A binder for this GNAT family N-acetyltransferase from Bacillales has a mixed surface to satisfy. Tyrosine rings and greasy side chains lie close to lysines, arginines and aspartates, so covering the former risks stranding the latter without a partner.

The target: MNVTLAPIPYEDKSILFQLIQLYRYDSSEFDGHALTAHGLYSYKYLDHQWTESYRRPLLVKVDGEIAGFALLILDVPKQYTKRSTAEQTNVVSDFFIMRKFRGRGVGKKVAFQLFEQFQGIWEIKQTEGNVAAQIFWEKVISQYPNGEIVEEKLLNNDHWKGKVVVFSC

The starting minibinder, 71 residues long: QSPSASWARMARKVERMKAKLKKDYGLSEERIEEVVDAYVLPSEAGGMPELLAKFLNGDEAKVAEVEALLD

Structure prediction before any mutation:
């Protein structure tokens, strides 16, 4: 099984947007996202994936088949992180593996490739209702060689509730 | 272009937005920080325009004024 990550060029924006529809639908049972009047899940500032150099939209493929995406935010300054105190922190903004490829180690292989390619301090947020994501990230982080959890906190704010992990690799 | 240079541009936009939210719309520091968080690191829970509309009692014209600062 060959798992690859590659940048999504702007010409393929529609591919990312369609995958985001599946991603939002997959989570809608728990997060309550509503469709717009046009029958689509919105993703605000999608163009920032290409206009802002700190954004990294990556396409996941398994044996050449589209299998999901990882959207990253690199080198986040300290004032914008939820828990990290590092001067620069990498954030996993969105992470999605197609159901067909779940339970086969694809997500772990993707996460390990991200950590190898973008070493440093990571902040990973897991929304309270997304128990599967919380289990996934805990397992992946504990299995990554030479990595260490710097901090782990539950946040319960009116606008966001969930788990934040600060991880060094 | 480096992520650091792009972050400097984002930071200038954020400061313009915070100033408007405080001076023109009288939002609390807590709500201003929530709006900033929703803009800089968007999440599954919708984006900054939806959160700001909630804080401004559905005033779409005011939301549009803020979005114009960020262009």

All structures and binding outcomes here came from computer prediction, and none was measured. Each design was compared with the template, the best sequence up to that point. Swapped residues always belong to the binder, and the residues they touch belong to the target.

## Design 1: position 14

The first swap was Val14 to Ile, in the binder's first helix, where valine only grazed the target's Tyr80. The predicted verdict was an improvement, and this became the template. Isoleucine rested against the ring, its extra carbon probably closing a gap.

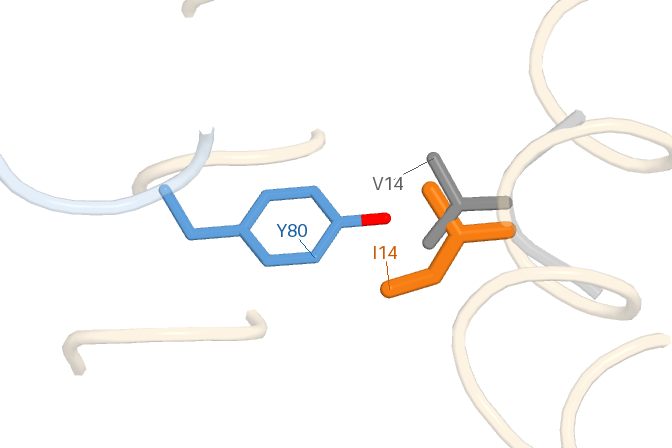
Val14 to Ile beside Tyr80, with the old side chain gray, the new one orange and target residues blue. Throughout, dashed lines are the polar contacts of just the one model drawn; the text goes by what most predictions agree on, which may be fewer bonds.

## Design 2: position 43

Ser43, in the binder's central loop, lay against Trp160. For the Ser43 to Asp variant, predicted binding stayed about level, and the template stood. Aspartate formed a salt bridge with Arg24, perhaps only repaying the cost of shedding water.

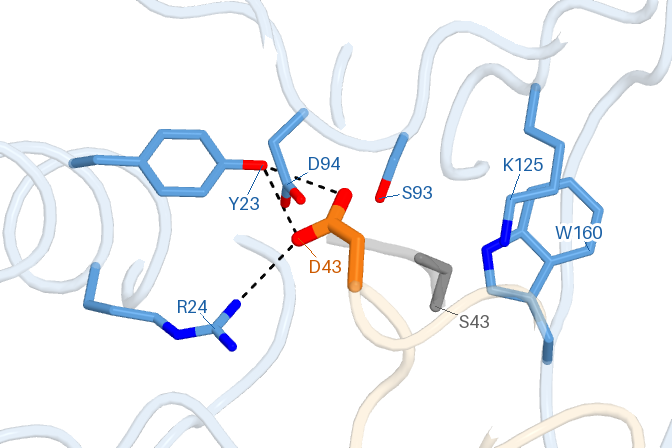
Ser43 to Asp, with target residues including Arg24 and Trp160.

## Design 3: position 40

Val40 to Asp replaced a loop residue that leaned on Tyr80. This form was predicted to grip about as tightly and was not kept. A new salt bridge to Lys125 may have offset the lost packing and the hydrogen bonds that the binder's Tyr39 gave up.

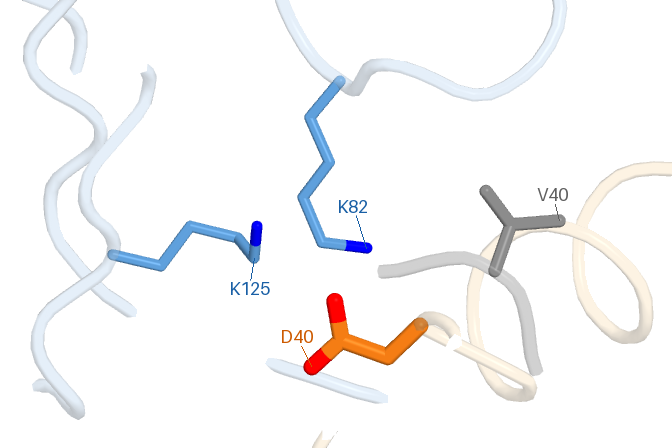
Val40 to Asp near Lys82 and Lys125.

## Design 4: positions 6 and 41

Ser6 to Ala came with Leu41 to Pro. The first-helix serine had hydrogen-bonded to Glu52 and Ser53, while the loop leucine touched Lys82 and Val91. Together they made for a better predicted binder, the new template. Alanine kept a contact with Tyr54, and proline nestled among Ile73, Val76 and Val91. Its rigid ring may have steadied the loop, though neither swap was tested alone.

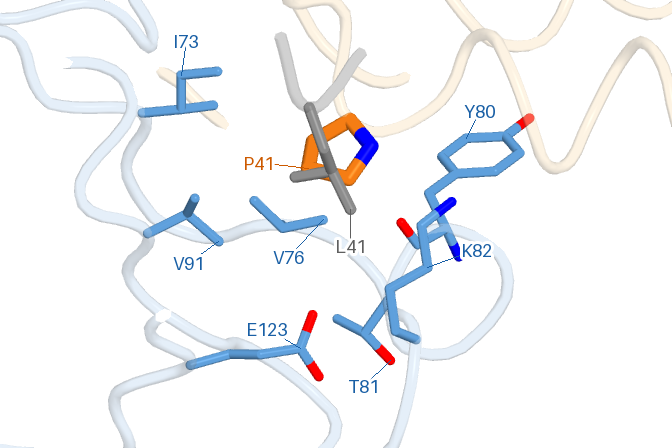
Leu41 to Pro, with target residues including Ile73, Val76 and Val91.

## Design 5: positions 6 and 7

Next came Ala6 to Lys and Trp7 to Arg. Alanine touched Tyr54, while tryptophan lay among Tyr54, Ile73, Asp75, Val76, Pro77 and Tyr80 and hydrogen-bonded to the target's backbone. The predicted verdict was severe impairment, and the pair was dropped. No reliable bound structure emerged, plausibly because two flexible cations suit this largely nonpolar patch poorly.

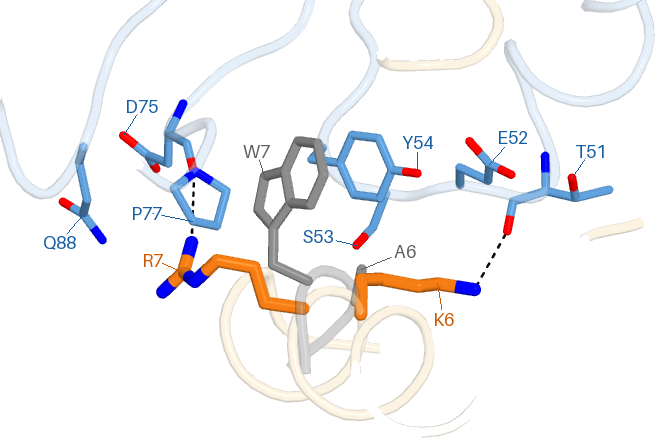
Trp7 to Arg and Ala6 to Lys, with target residues including Tyr54, Asp75 and Pro77.

## Design 6: positions 40 and 43

Val40 to Leu was paired with Ser43 to Ala. Valine touched Tyr80 and bonded through its backbone to Lys82; serine now just brushed Tyr45 and Ser93. Predicted binding deteriorated, so the template stayed. Leucine still reached Tyr80 and alanine touched little, but the binder shifted, losing the Lys82 bond and the bridge from its Glu44 to Arg24. Either swap could have unsettled the loop.

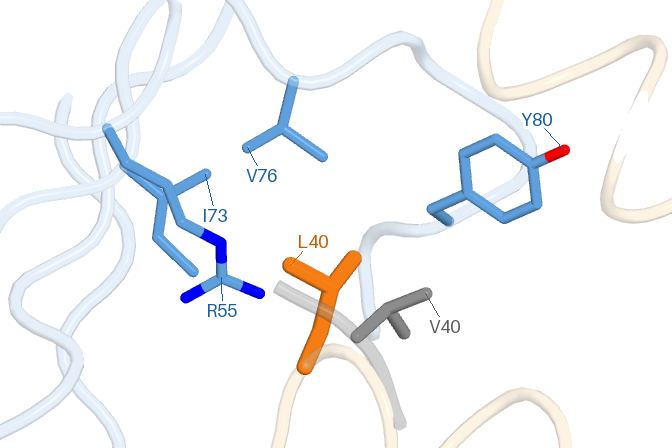
Val40 to Leu among Arg55, Ile73, Val76 and Tyr80.

## Design 7: positions 39 and 67

Tyr39 to Lys changed a second-helix residue that skimmed Tyr45, and Glu67 to Gln changed a fourth-helix residue salt-bridged to Lys44. This form was predicted to grip less tightly and was set aside. Lysine still only skimmed Tyr45, and glutamine found no lasting partner. Losing the charge pair while adding a cation nearby may explain the decline.

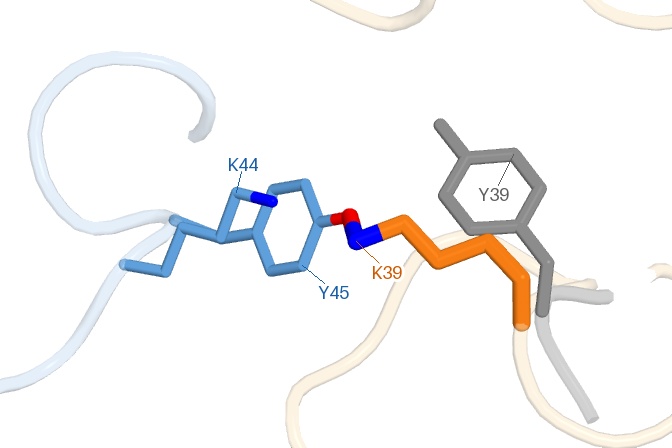
Tyr39 to Lys near Lys44 and Tyr45.

## Design 8: positions 41 and 44

Pro41 to Trp and Glu44 to Ser both altered the loop. Proline sat on Ile73, Val76 and Val91; glutamate bridged to Arg24 and lay along Tyr43, Lys44 and Tyr45. The swaps made for an essentially unchanged binder in the prediction and were not adopted. Tryptophan spread over Val91, Glu123 and Lys125, possibly compensating for a serine that made only glancing contacts.

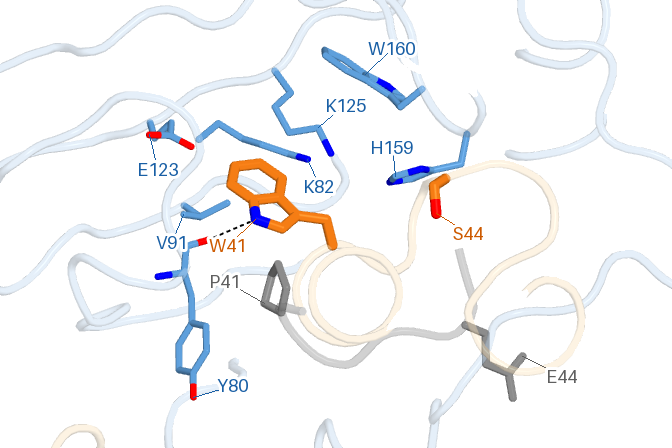
Pro41 to Trp and Glu44 to Ser, with target residues including Val91, Glu123 and Lys125.

## Design 9: positions 42 and 71

Pro42 to Phe accompanied Asp71 to Glu. The loop proline touched Tyr45 and bonded through its backbone to Arg55, while the terminal aspartate hardly reached His48. The predicted verdict was impairment, leaving the template in place. Phenylalanine moved to Lys82, Val91 and Lys125, and glutamate had no stable contact. Proline's hold on the loop's shape may have been missed.

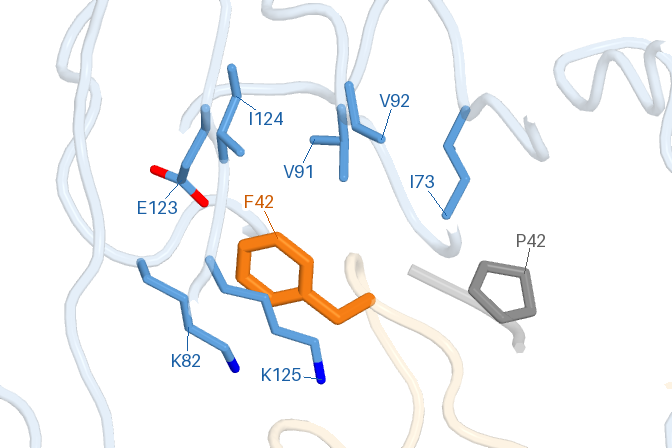
Pro42 to Phe, with target residues including Lys82, Val91 and Lys125.

## Design 10: positions 42 and 51

Pro42 to Tyr replaced the same proline, and Leu51 to Ser replaced a third-helix residue resting on His159. Modelled binding deteriorated, and both were discarded. Tyrosine kept the Tyr45 contact without the Arg55 bond, serine let go of His159, and the binder shifted. Either loss could have mattered.

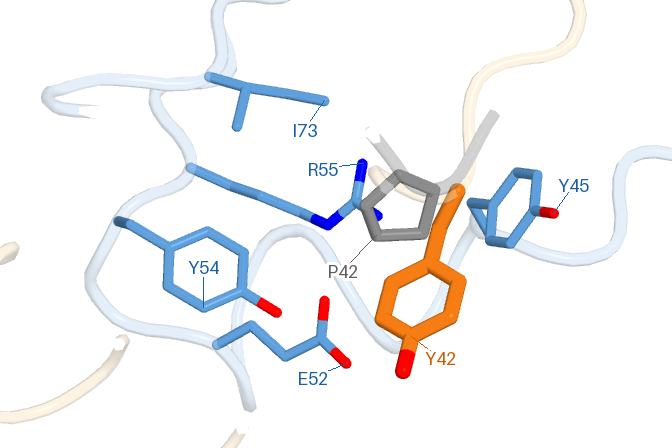
Pro42 to Tyr, with target residues including Tyr45 and Arg55.

## Design 11: position 51

Leu51 to Lys changed that His159 contact alone. This form was predicted to grip far less tightly and was rejected. Lysine scarcely met the histidine, and the binder moved, losing contacts with Val76, Tyr80 and Lys82. A nonpolar side chain here probably helps seat the whole binder.

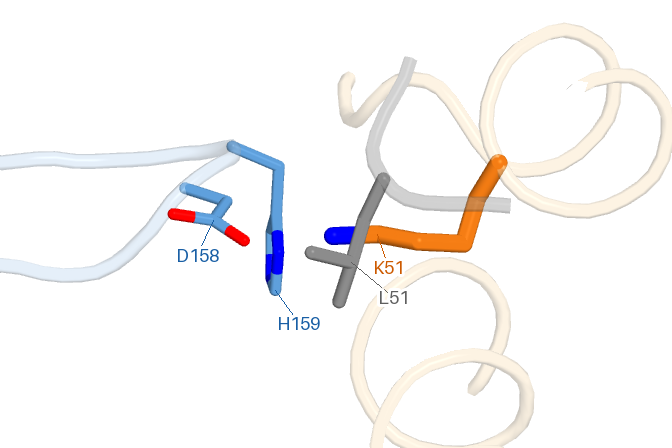
Leu51 to Lys beside Asp158 and His159.

## Design 12: position 11

Ala11 to Gly removed a first-helix methyl group that touched Tyr80. It made for much the same predicted binder, so alanine stayed. Glycine barely reached the ring, suggesting that this contact contributed little.

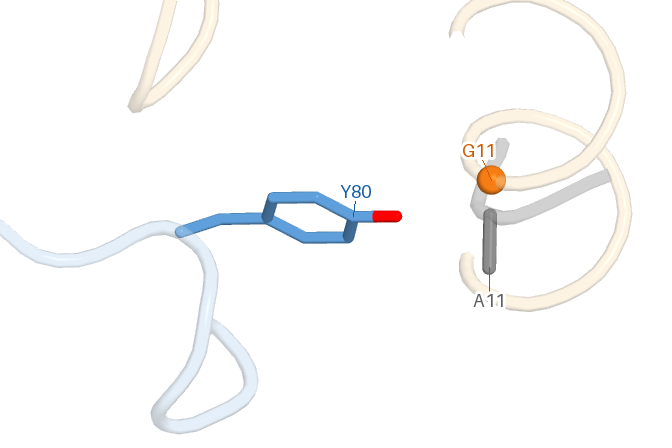
Ala11 to Gly beside Tyr80.

## Design 13: positions 44 and 51

Glu44 to Ile removed the bridge to Arg24, and Leu51 to Ile reshaped the residue on His159. The predicted verdict was no real change, and the template held. Ile44 tucked against Ile20, Tyr23, Tyr43 and Leu71, while Ile51 preserved the histidine contact. Nonpolar burial may have made up for the missing charge pair.

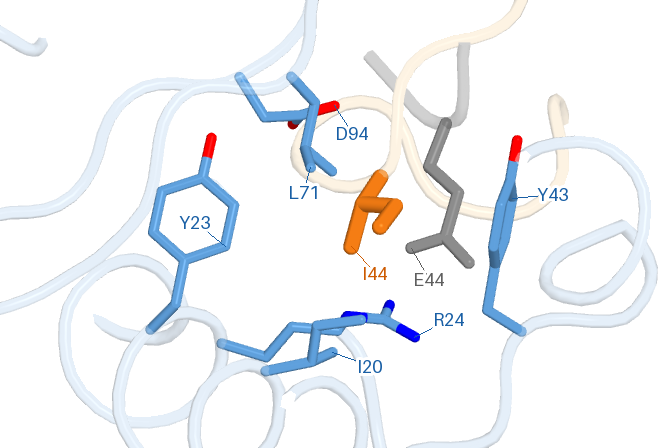
Glu44 to Ile among Ile20, Tyr23, Arg24, Tyr43, Leu71 and Asp94.

## Design 14: positions 3 and 45

Pro3 to Arg was combined with Ala45 to His. Proline, at the start of the first helix, touched Tyr54 and Asp75; the loop alanine grazed Trp160. Predicted binding improved, and this became the template. Arginine formed a salt bridge with Asp75, despite the target's nearby Arg56, and histidine hydrogen-bonded to Asp94 and the backbone of Ser93. Either or both may have helped by partnering an aspartate.

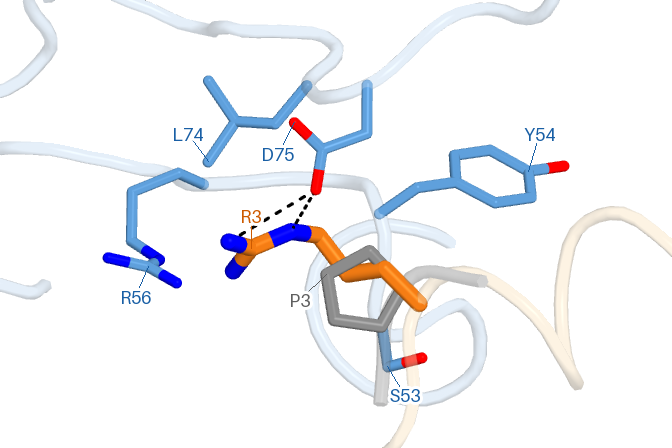
Pro3 to Arg among Ser53, Tyr54, Arg56, Leu74 and Asp75.

## Design 15: positions 3 and 40

Arg3 to Pro undid the Asp75 bridge, while Val40 to Phe enlarged the residue on Tyr80. This form was predicted to grip less tightly and was not kept. Proline still touched Asp75, and phenylalanine retained valine's contacts. The lost bridge is a plausible cause, although added bulk at position 40 could share the blame.

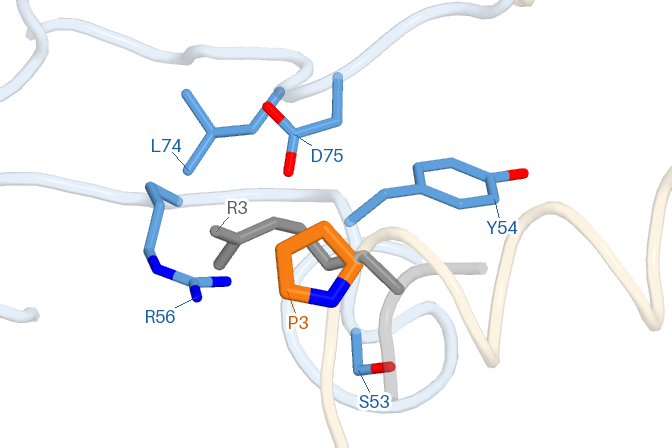
Arg3 to Pro, with target residues including Tyr54 and Asp75.

## Design 16: positions 7 and 51

Trp7 to Leu shrank the residue lying between Tyr54 and Tyr80, alongside Leu51 to Ile at His159. The pair made for a much worse predicted binder and was dropped. No trustworthy bound arrangement appeared. Since Ile51 had been tolerated in design 13, suspicion fell on Leu7, which lacks tryptophan's broad ring and hydrogen-bonding nitrogen.

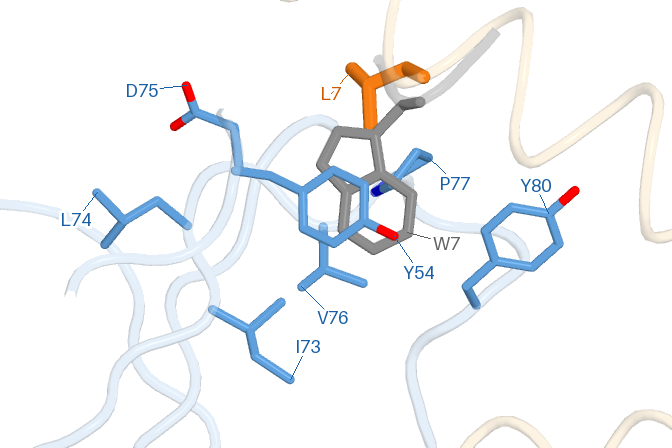
Trp7 to Leu, with target residues including Tyr54, Pro77 and Tyr80.

## Design 17: positions 11 and 43

Ala11 to Trp came with Ser43 to Leu. Alanine touched Tyr80, and serine lightly brushed Tyr45, Ile73 and Ser93. The predicted verdict was heavy impairment, so the template remained. Tryptophan hardly engaged Tyr80, leucine pressed on Lys82, and the displaced binder lost the bridge from its Asp37 to that lysine. One or both newcomers were probably too large.

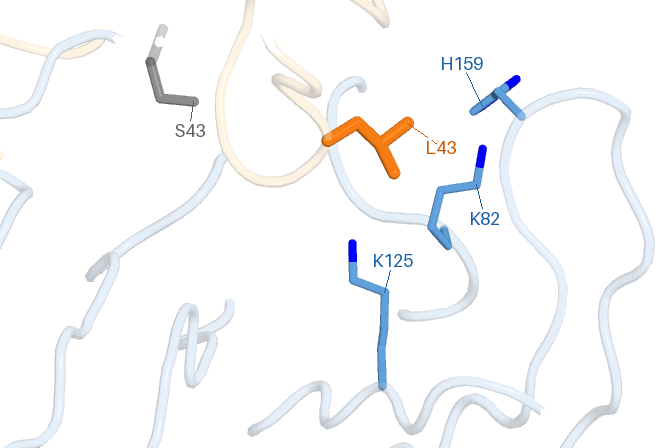
Ser43 to Leu near Lys82, Lys125 and His159.

## Design 18: positions 37 and 46

Asp37 to Glu lengthened a second-helix residue bonded to Lys82 and His159, and Gly46 to Ile changed a loop residue that skirted His159 and Trp160. Predicted binding was about unchanged, and neither was retained. Glutamate kept the Lys82 bridge and isoleucine reached His33, a gain perhaps cancelled as the binder's His45 lost its hydrogen bonds.

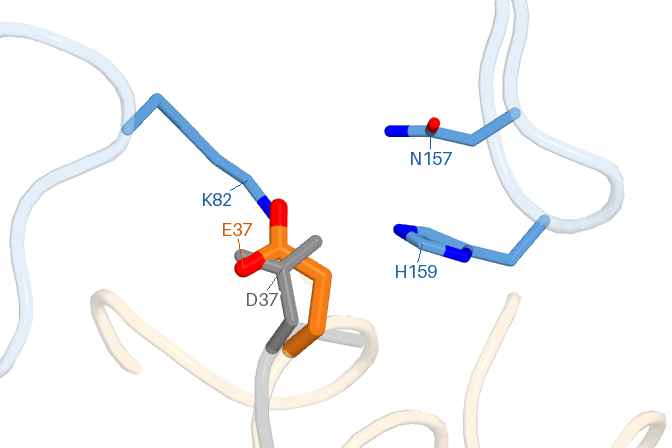
Asp37 to Glu near Lys82, Asn157 and His159.

## What the target wants

Design 14 was the best overall, predicted to bind far better than the start. It carried Pro3 to Arg, Ser6 to Ala, Val14 to Ile, Leu41 to Pro and Ala45 to His.

The final sequence: QSRSAAWARMARKIERMKAKLKKDYGLSEERIEEVVDAYVPPSEHGGMPELLAKFLNGDEAKVAEVEALLD

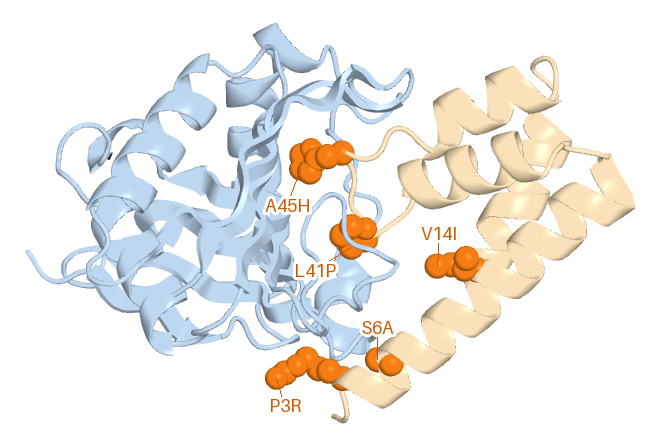
The final complex, with the target pale blue, the binder pale orange and side chains that differ from the start as orange spheres.

The predictions favor a binder anchored by Trp7 between the target's Tyr54 and Tyr80, with Ile14 also covering Tyr80 and leucine or isoleucine at position 51 against His159. Around these, they favor matched polar groups: binder Arg3 at Asp75, His45 at Asp94, an acid at position 37 for Lys82, and Glu67 at Lys44. Evidence for these polar contacts came from paired swaps, so their individual worth is uncertain.

In the binder's loop, the predictions lean toward prolines at 41 and 42, with positions 41 and 44 tolerating quite different chemistry. They argue against replacing Trp7 or putting lysine at 51 and, more tentatively, against aromatics at 42 or large nonpolar side chains at 11, 40 and 43.